The target is a ferrous iron transporter FeoA-like domain-containing protein from Gemmatimonadota, or possibly one domain of it: MRLPPFLKRLFGRTPRPAAGPSPCDSCPLAACAAGSRATVLCIVCPAHDAHRLRTLGLFEGVTVGVVDTRSGLVLDVRGSRLALGAAIAAGITVQPLRA

The starting binder is an antibody Fv: VH: QVQLQQWGAGLLKPSETLSLTCAVYGVSISKGMSYWIRQPPGKGLEWIGEIDGGGSTNYNPSLKSRVTISVDTSKNQFSLKLSSVTAADTAVYYCARWDSTKRGGTYHLRMIWGQGTMVTVSS VL: DIQMTQSPSSLSASVGDRVTITCRASQSIRENLNWYQQKPGKAPKLLIYAASTLQSGVPSRFSGSGSGTDFTLTISSLQPEDFATYYCQQNYGSFETFGQGTKLEIK

A model of the two together, with the target as the first chain:
């Protein structure tokens, strides 16, 4: 958190939910905009699923691309497309790269 | 705080097997990826390999015929074995992990290293 | 196998200087490039991950840039504690690799 919530209100920022992505230190992978890139911070999911993601190159410390968010989450991982279901994607926290 | 403590024999004869252990504190080893990295004296860093909590490994191709990395989740430890050592295997060996633990509602990504173990293979 | 080539191998600089170290990958690694600092007798310390993201607690005089194959670490105003060896590392491929290192010495 760069600013406390109180200070965000004082500076006229709009803390209410808004459509579209906002820059943050960390956010759910599912909230990232298509075309953005993000670094994986944490994966919380059943061990079997976490293992499969890691064998595909998706684990803490790696940077991936967000390709498509319309009908599910599609990532660019090591130049390959990886589709994630909503339950798996909900357990992944990332840090978006700044443009 | 996540911390790593490592140990093992530091002096080996040629043809012996190097065996090192790294204990993980502050996080379950079943989460995330664990690494071994080495550095010969006066030289650069060399990635040896990685292991996840389920035991899946990737190894440096130049070492993979001699290297085994293992995890023991009951002890929260992971280990390195390097067989058939020669003088070229003399190095400081490090264990390492990414730290992704959430504190105060925010994730912080850090790289945590063990203290290093100097392994000398007599000539 | 992704090879990482650093330049220069060593350099001498004075406190207050701006320093630039480069790293080139043999193929695109996108932004999967980390920078480490290592002082004699110590484990490496992560400075930058994802090419340009500064690790928490690292001084802001350090910065990283680049994507694809060409990457730069910059120290905007060199301090006495910055004399060390610097390594780049790719974590894009299945097998990670480090650059050869750049030794930064006091002039």
């Amino acid at each position: 958190m760069r600013l406390p919530p109180f200070l965000k209100r004082l500076f006229g920022r709009t803390p209410r939910p808004a459509a579209g992505p906002s820059p943050c230190d960390s956010c759910p992978l599912a909230a990232c905009a298509a075309g953005s890139r993000a670094t994986v911070l944490c994966i919380v999911c059943p061990a079997h699923d976490a293992h499969r993601l890691r064998t595909l190159g998706l684990f803490e410390g790696v940077t991936v691309g967000v390709v498509d968010t319309r009908s599910g989450l599609v990532l660019d991982v090591r130049g390959s497309r990886l589709a994630l279901g909503a339950a798996i994607a909900a357990g992944i926290t990332v840090q978006p790269l700044r443009a | 705080q996540v911390q790593l403590q490592q140990w093992g024999a530091g002096l080996l004869k040629p043809s012996e097997t190097l065996s090192l252990t790294c204990a993980v504190y502050g996080v379950s080893i079943s989460k995330g990826m664990s690494y071994w990295i080495r550095q010969p004296p006066g030289k650069g860093l060399e990635w040896i390999g990685e292991i996840d909590g389920g035991g899946s490994t990737n190894y440096n191709p130049s070492l993979k015929s001699r290297v085994t990395i293992s995890v023991d989740t009951s002890k929260n430890q992971f280990s390195l074995k390097l067989s058939s050592v020669t003088a070229a295997d003399t190095a400081v060996y490090y264990c390492a992990r990414w730290d992704s633990t959430k504190r105060g509602g925010t994730y912080h990504l850090r790289m945590i290293w063990g203290q290093g173990t100097m392994v000398t293979v007599s000539s | 196998d992704i090879q990482m080539t650093q330049s220069p191998s060593s350099l001498s600089a004075s406190v207050g200087d701006r320093v630039t170290i480069t790293c080139r990958a043999s193929q695109s690694i996108r932004e999967n490039l980390n920078w480490y600092q290592q002082k004699p007798g110590k484990a490496p310390k992560l400075l930058i991950y994802a090419a340009s993201t500064l690790q928490s607690g690292v001084p802001s005089r350090f910065s990283g840039s680049g994507s694809g194959t060409d990457f730069t670490l910059t120290i905007s105003s060199l301090q006495p504690e910055d004399f060390a060896t610097y390594y780049c590392q790719q974590n894009y491929g299945s097998f990670e690799t480090f650059g050869q290192g750049t030794k930064l010495e006091i002039k």

Numbering is sequential along each chain; residues labelled heavy or light belong to the binder, and all others to the target. The site covers a helix carrying H51 and R54, a loop with F59 and E60, strands running through R37, L41, T63 and Q95, and a loop at R78. The heavy chain takes the helix and the L41 patch, while the light chain spans R37, T63 and R78. Every structure here is a computed model, and every outcome is a prediction drawn from those models.

Heavy Y35L replaces a CDR-H1 tyrosine that only grazes target F59. Introduced into the binder, it gives a predicted affinity that is badly compromised. The complex no longer settles into a reliable pose. So faint a contact hardly explains this, and the ring may instead support the surrounding binder loops.

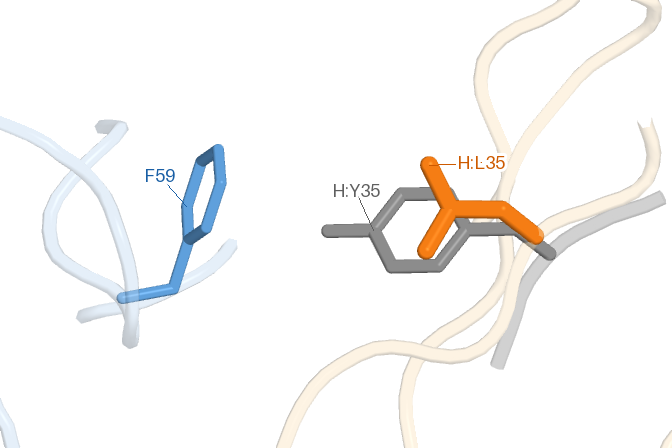
Heavy Y35L near target F59, with the old side chain gray, the new one orange and target residues blue. In every panel, a dashed line is a polar contact in that particular model; the discussion ignores those that don't recur across predictions.

Light A50G removes a CDR-L2 methyl group that brushes target T39, T63 and L97. Here's what it does to this binder: it raises predicted affinity, and the design becomes the current lead. Glycine keeps the same faint contacts, while light Y49 loses its hydrogen bond to Q95. The contacts don't explain the gain, though less bulk or a more pliable backbone may help the loop settle.

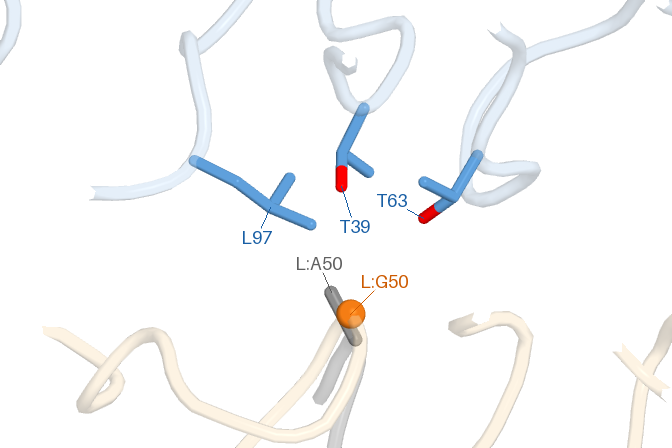
Light A50G beside target T39, T63 and L97.

Light S52R lengthens a CDR-L2 residue that just reaches target L97. Carrying it, the binder is predicted to be about as strong as the current lead, which stays. The arginine rests against L97 and hydrogen-bonds to the R98 backbone, and heavy Y107 picks up S26. Contacts at this edge may be too exposed to repay the cost of ordering a long side chain.

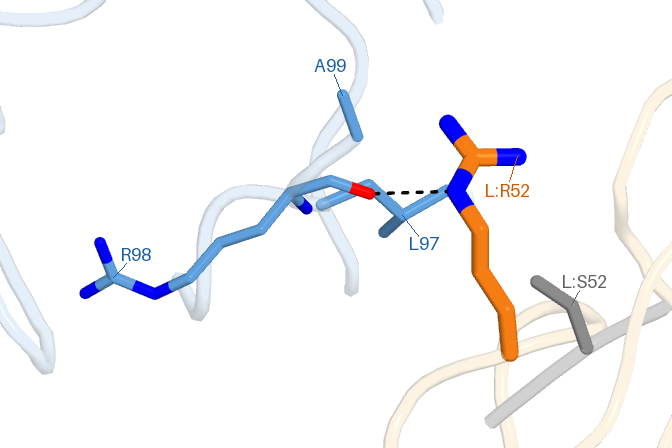
Light S52R with target L97, R98 and A99.

Heavy S56D comes with light E31T. The serine skims target H51; the glutamate lies against R37 and L97 and forms a salt bridge with R37. Entry for this pair: relative to the current lead, predicted binding deteriorates. Heavy D56 hydrogen-bonds to H51, and light T31 and N32 to R37, but the salt bridge is gone. Target R54 also loses its packing with heavy M33 and its salt bridge with heavy D52. Neutral hydrogen bonds may be a poor trade for charge pairs, although the mutations cannot be judged separately.

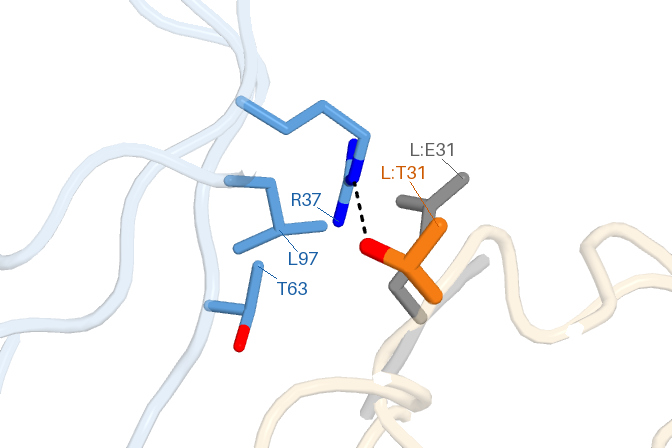
Light E31T with target R37, T63 and L97.

Heavy Y35P and heavy N58D change the tyrosine near target F59 and a CDR-H2 asparagine with no lasting target contact. Per the model, the pair probably lowers affinity sharply. Heavy D58 gains a salt bridge with R54, but the proline makes no stable contact and heavy W98 stops packing against E60. Given the leucine result, losing the tyrosine is the likelier cause.

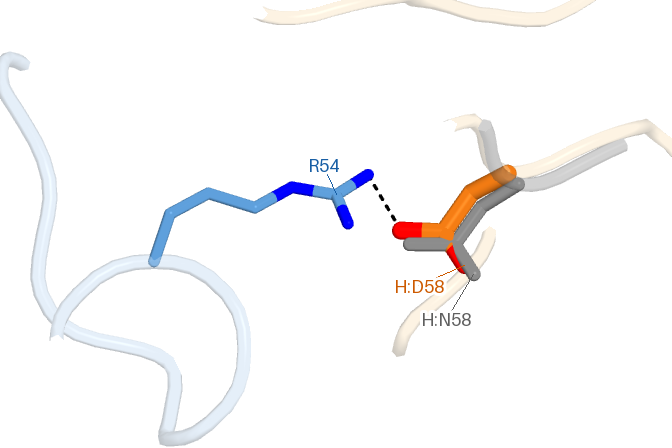
Heavy N58D and target R54.

Heavy S100R is paired with light Y92S. The CDR-H3 serine hydrogen-bonds to the target L41 backbone; the CDR-L3 tyrosine lies on R78 and hydrogen-bonds with R78 and G79. Introduced together, they give a predicted affinity that is severely compromised. No dependable pose emerges. Arginine may crowd the strand, serine may leave R78 uncovered, or both.

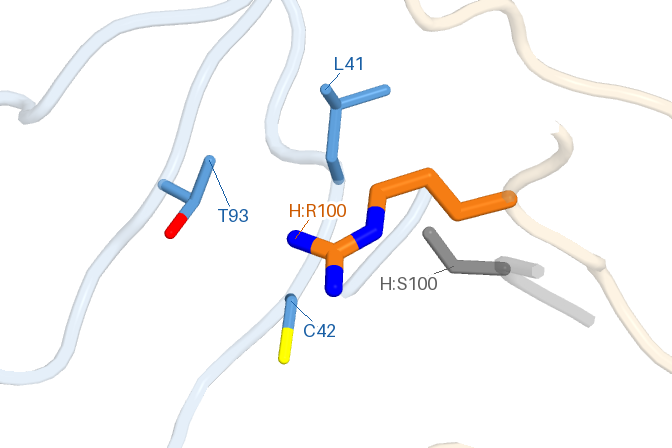
Heavy S100R near target L41, C42 and T93.

Heavy S100D alters the same partner of the target L41 backbone, alongside light S94R at a position that grazes R78. Here's what the pair does: it lowers predicted affinity. The aspartate loses the hydrogen bond and only brushes L41 and C42, the arginine remains marginal, and heavy D52 loses its salt bridge with R54. A carboxylate cannot donate a hydrogen bond as serine can, and a positive charge near R78 may add to the cost.

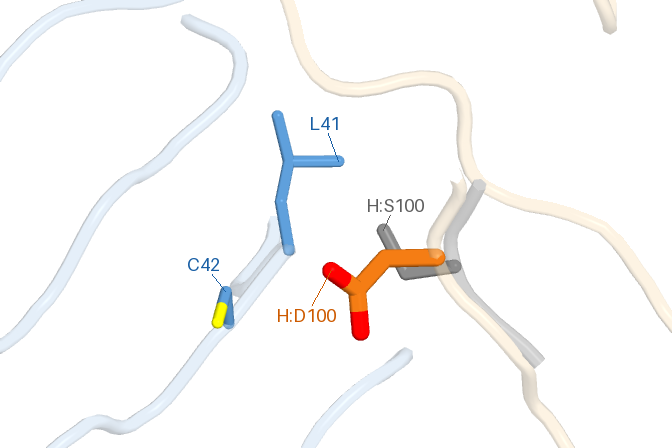
Heavy S100D beside target L41 and C42.

Heavy S100P, on its own, removes the serine that bonds to the target L41 backbone. Carrying it, the binder is predicted to be weaker than the current lead. Proline packs against L41 without a hydrogen bond, and the salt bridge from heavy D52 to R54 again disappears. Along with the arginine and aspartate designs, this suggests the position needs a small hydrogen-bonding residue.

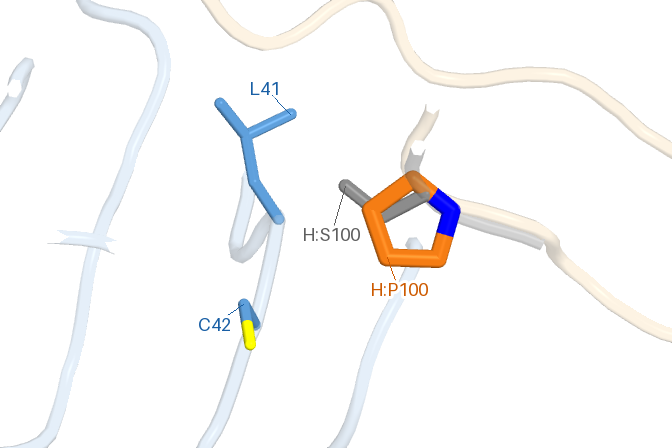
Heavy S100P beside target L41 and C42.

Heavy G32S adds a side chain where glycine skims target E60, and light Y92F removes the hydroxyl from the ring lying on R78. Entry for these mutations: predicted binding improves, and both pass into the current lead. The phenylalanine keeps its packing and backbone hydrogen bond with R78 but no longer bonds to the backbone of R78 or G79. Heavy S32 lightly touches R54 and E60. The heavy K31 backbone now bonds to R54, and light N91 replaces light G93 as a backbone partner of R78, while heavy D52 loses its salt bridge. The hydroxyl seems dispensable, but either mutation could supply the gain.

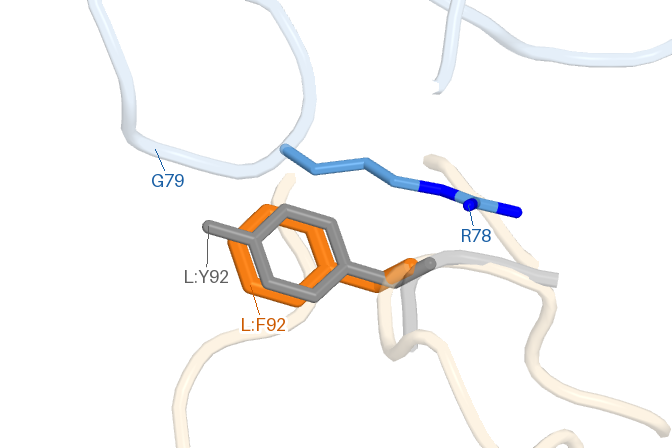
Light Y92F with target R78 and G79.

Heavy G54I puts a branched side chain on a CDR-H2 glycine in faint contact with target H51. Per the model, it probably lowers affinity. Isoleucine packs against H51, but the heavy S30 backbone loses its hydrogen bond to R54, and light G93 takes over from light N91 at R78. The loop may need glycine's flexibility or small size to sit well against the helix.

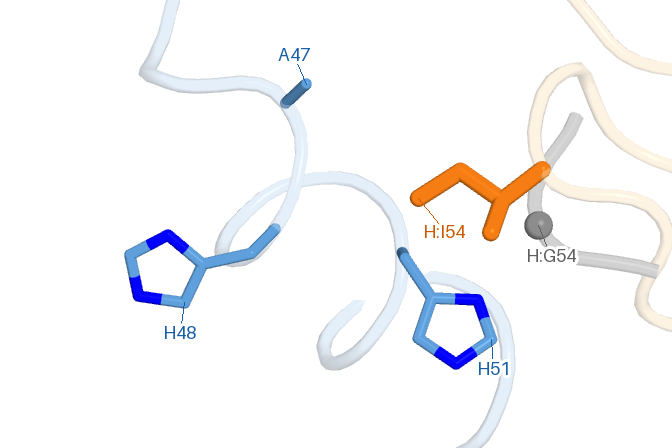
Heavy G54I near target A47, H48 and H51.

Heavy Y107N and light N91F change a CDR-H3 ring covering target L41, C42 and T93, and a CDR-L3 asparagine hydrogen-bonded to the G61 backbone and, through its own backbone, to R78. Introduced into the binder, they give a predicted affinity that is heavily compromised. Heavy N107 no longer reaches C42, and light F91 packs on G61 and V62 without the G61 hydrogen bond. New contacts elsewhere with E60 and T63 do not compensate. Each swap plausibly hurts, one shrinking a hydrophobic cover and the other depriving a backbone group of its partner.

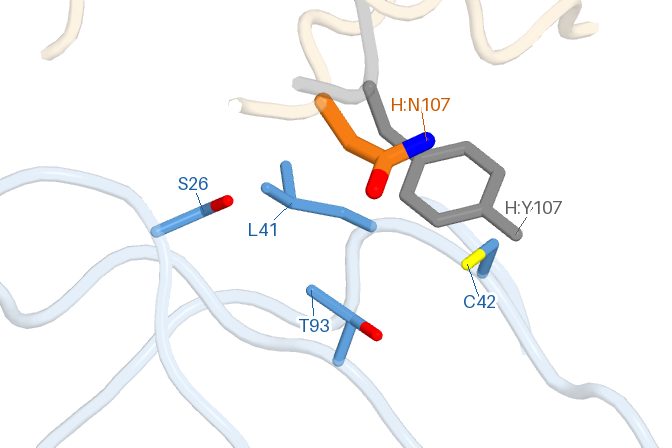
Heavy Y107N with target S26, L41, C42 and T93.

Heavy K31H changes a lysine whose backbone bonds to target R54, and heavy G54L changes the glycine near H51. Here's what they do to this binder: they reduce predicted affinity. Histidine preserves the backbone bond, and leucine packs against H51. The echo of the isoleucine design points to bulk at heavy 54, though the histidine may contribute.

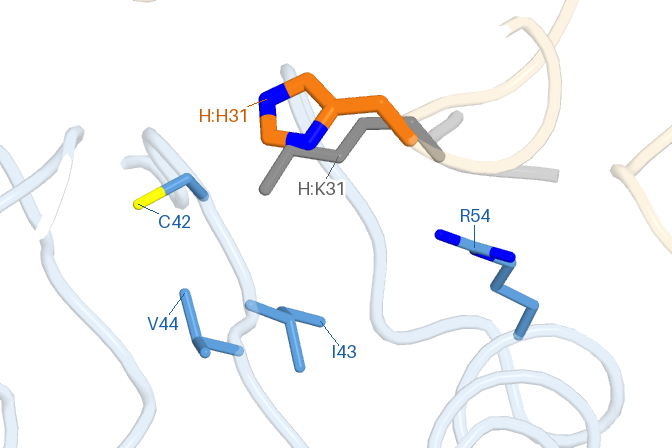
Heavy K31H with target C42, I43, V44 and R54.

Light G50P and light T53E both fall in CDR-L2, where the glycine brushes target T39, T63 and L97 and the threonine rests on Q95. Carrying them, the binder is predicted to be far weaker than the current lead. Proline packs on L97, glutamate forms a salt bridge and a hydrogen bond with R98, and light Y49 regains its bond to Q95. These contacts don't account for the drop; proline may force an unfavorable loop shape.

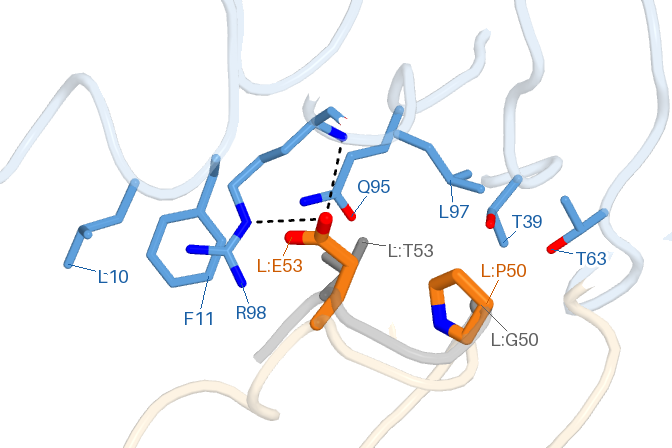
Light T53E and G50P with target L10, F11, T39, T63, Q95, L97 and R98.

Heavy S32T enlarges the serine that skims target R54 and E60, and light G93Q replaces a glycine at the fringe of R78. Entry for this pair: relative to the current lead, predicted binding improves, and both are carried forward. Threonine packs against E60, heavy K31 forms a salt bridge with E60, and heavy D52 recovers its bridge with R54. The glutamine hardly engages R78. The added methyl may seat CDR-H1 better, although neither mutation is tested alone.

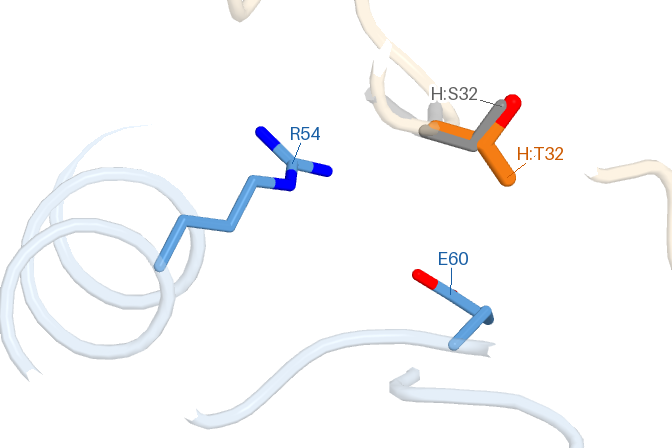
Heavy S32T with target R54 and E60.

Light G50A restores the alanine near target T39, T63 and L97, while light S94Y enlarges a residue that grazes R78. Per the model, the pair probably lowers affinity. Both new side chains remain marginal, and light Y49 bonds to Q95 again. The salt bridges from heavy K31 to E60 and heavy D52 to R54 vanish, as does the heavy W98 hydrogen bond to the E60 backbone. This fits the earlier preference for glycine, with the tyrosine's share unknown.

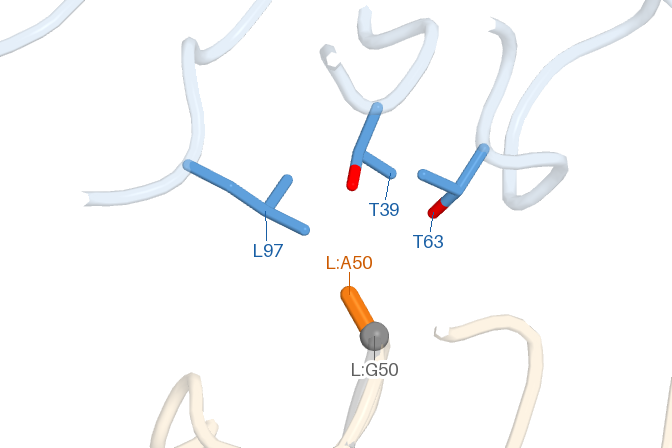
Light G50A near target T39, T63 and L97, with the old binder laid onto the new pose.

Light G50T and light S52N change the glycine by target T39, T63 and L97 and the serine at the edge of L97. Introduced into the binder, they give a predicted affinity that is compromised. Threonine hydrogen-bonds to T39 and packs on T39 and T63, while asparagine only brushes R98. Light Y49 regains Q95 but leaves L41, heavy K31 loses its bridge with E60, and heavy T106 loses its hydrogen bond to S26. A side chain at light 50 may shift the binder, buying local contacts at the expense of distant ones.

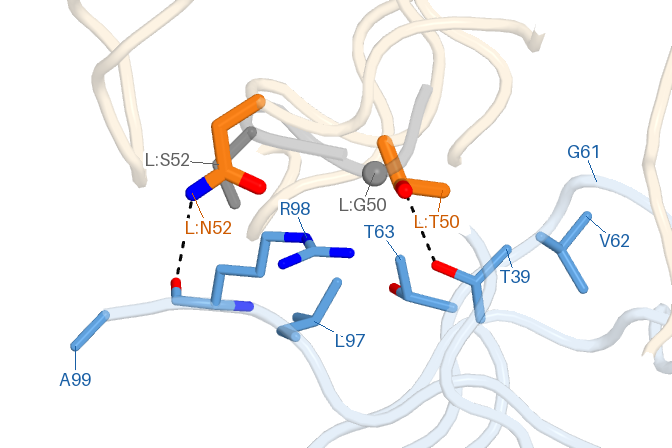
Light G50T and S52N with target T39, G61, V62, T63, L97, R98 and A99.

Heavy K31Y replaces the lysine that pairs with target E60 and bonds through its backbone to R54. It comes with light Y49D, at a framework tyrosine lying on T39 and L41. Here's what the pair does: it cuts predicted affinity sharply. The model finds no trustworthy pose. Losing the positive charge, putting an acid against a hydrophobic patch, or both could be responsible.

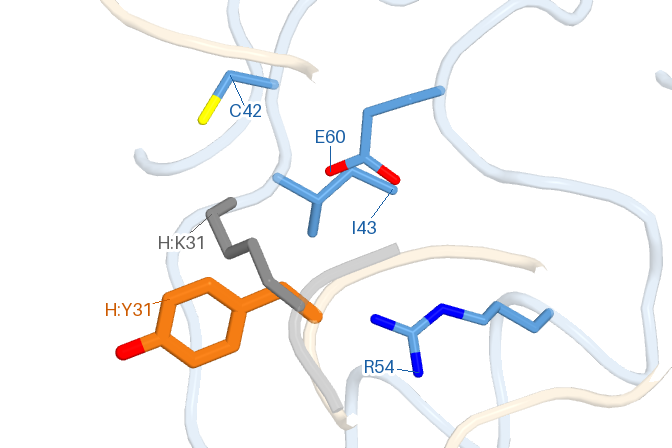
Heavy K31Y with target C42, I43, R54 and E60, the variant laid onto the earlier design's pose.

The best design overall carries heavy G32T (reached through serine) and light A50G, Y92F and G93Q. Its interface is modelled with confidence, and it is predicted to bind far better than the start: VH: QVQLQQWGAGLLKPSETLSLTCAVYGVSISKTMSYWIRQPPGKGLEWIGEIDGGGSTNYNPSLKSRVTISVDTSKNQFSLKLSSVTAADTAVYYCARWDSTKRGGTYHLRMIWGQGTMVTVSS VL: DIQMTQSPSSLSASVGDRVTITCRASQSIRENLNWYQQKPGKAPKLLIYGASTLQSGVPSRFSGSGSGTDFTLTISSLQPEDFATYYCQQNFQSFETFGQGTKLEIK

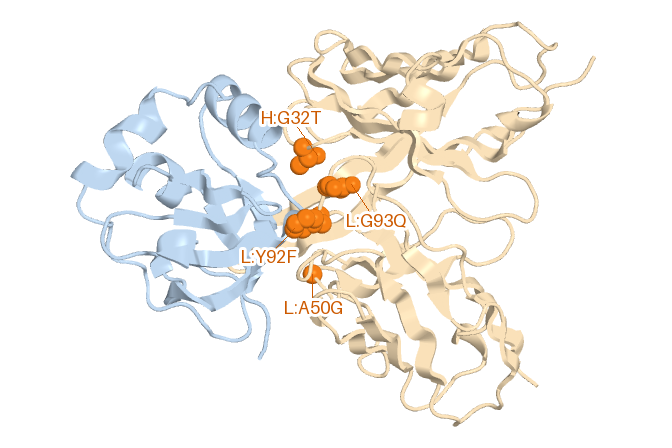
The whole final complex, with the target pale blue, the binder pale orange and side chains that differ from the start as orange spheres.

For this target, the predictions favor complementary charges: heavy K31 at E60, heavy D52 at R54, light E31 at R37, light R30 at D76 and light E96 at R78. They favor aromatic or hydrophobic cover from heavy Y107, heavy L109 and light Y49 around L41, heavy M33 at R54 and F59, heavy W98 at E60 and G61, and light F92 on R78. Target backbone is best met by small polar side chains, with heavy S100 at L41, light N91 at G61 and light N32 at T63, and a compact threonine at heavy 32 fits against E60. Several of these preferences rest on paired mutations or on modelled contacts alone.

The predictions also favor keeping tyrosine at heavy 35 and glycine at heavy 54 and light 50, although all three touch the target only faintly. They argue against bulk at those glycines, against replacing heavy S100, and against chasing peripheral contacts at H51 or R98, which bring no predicted gain in any design that adds them.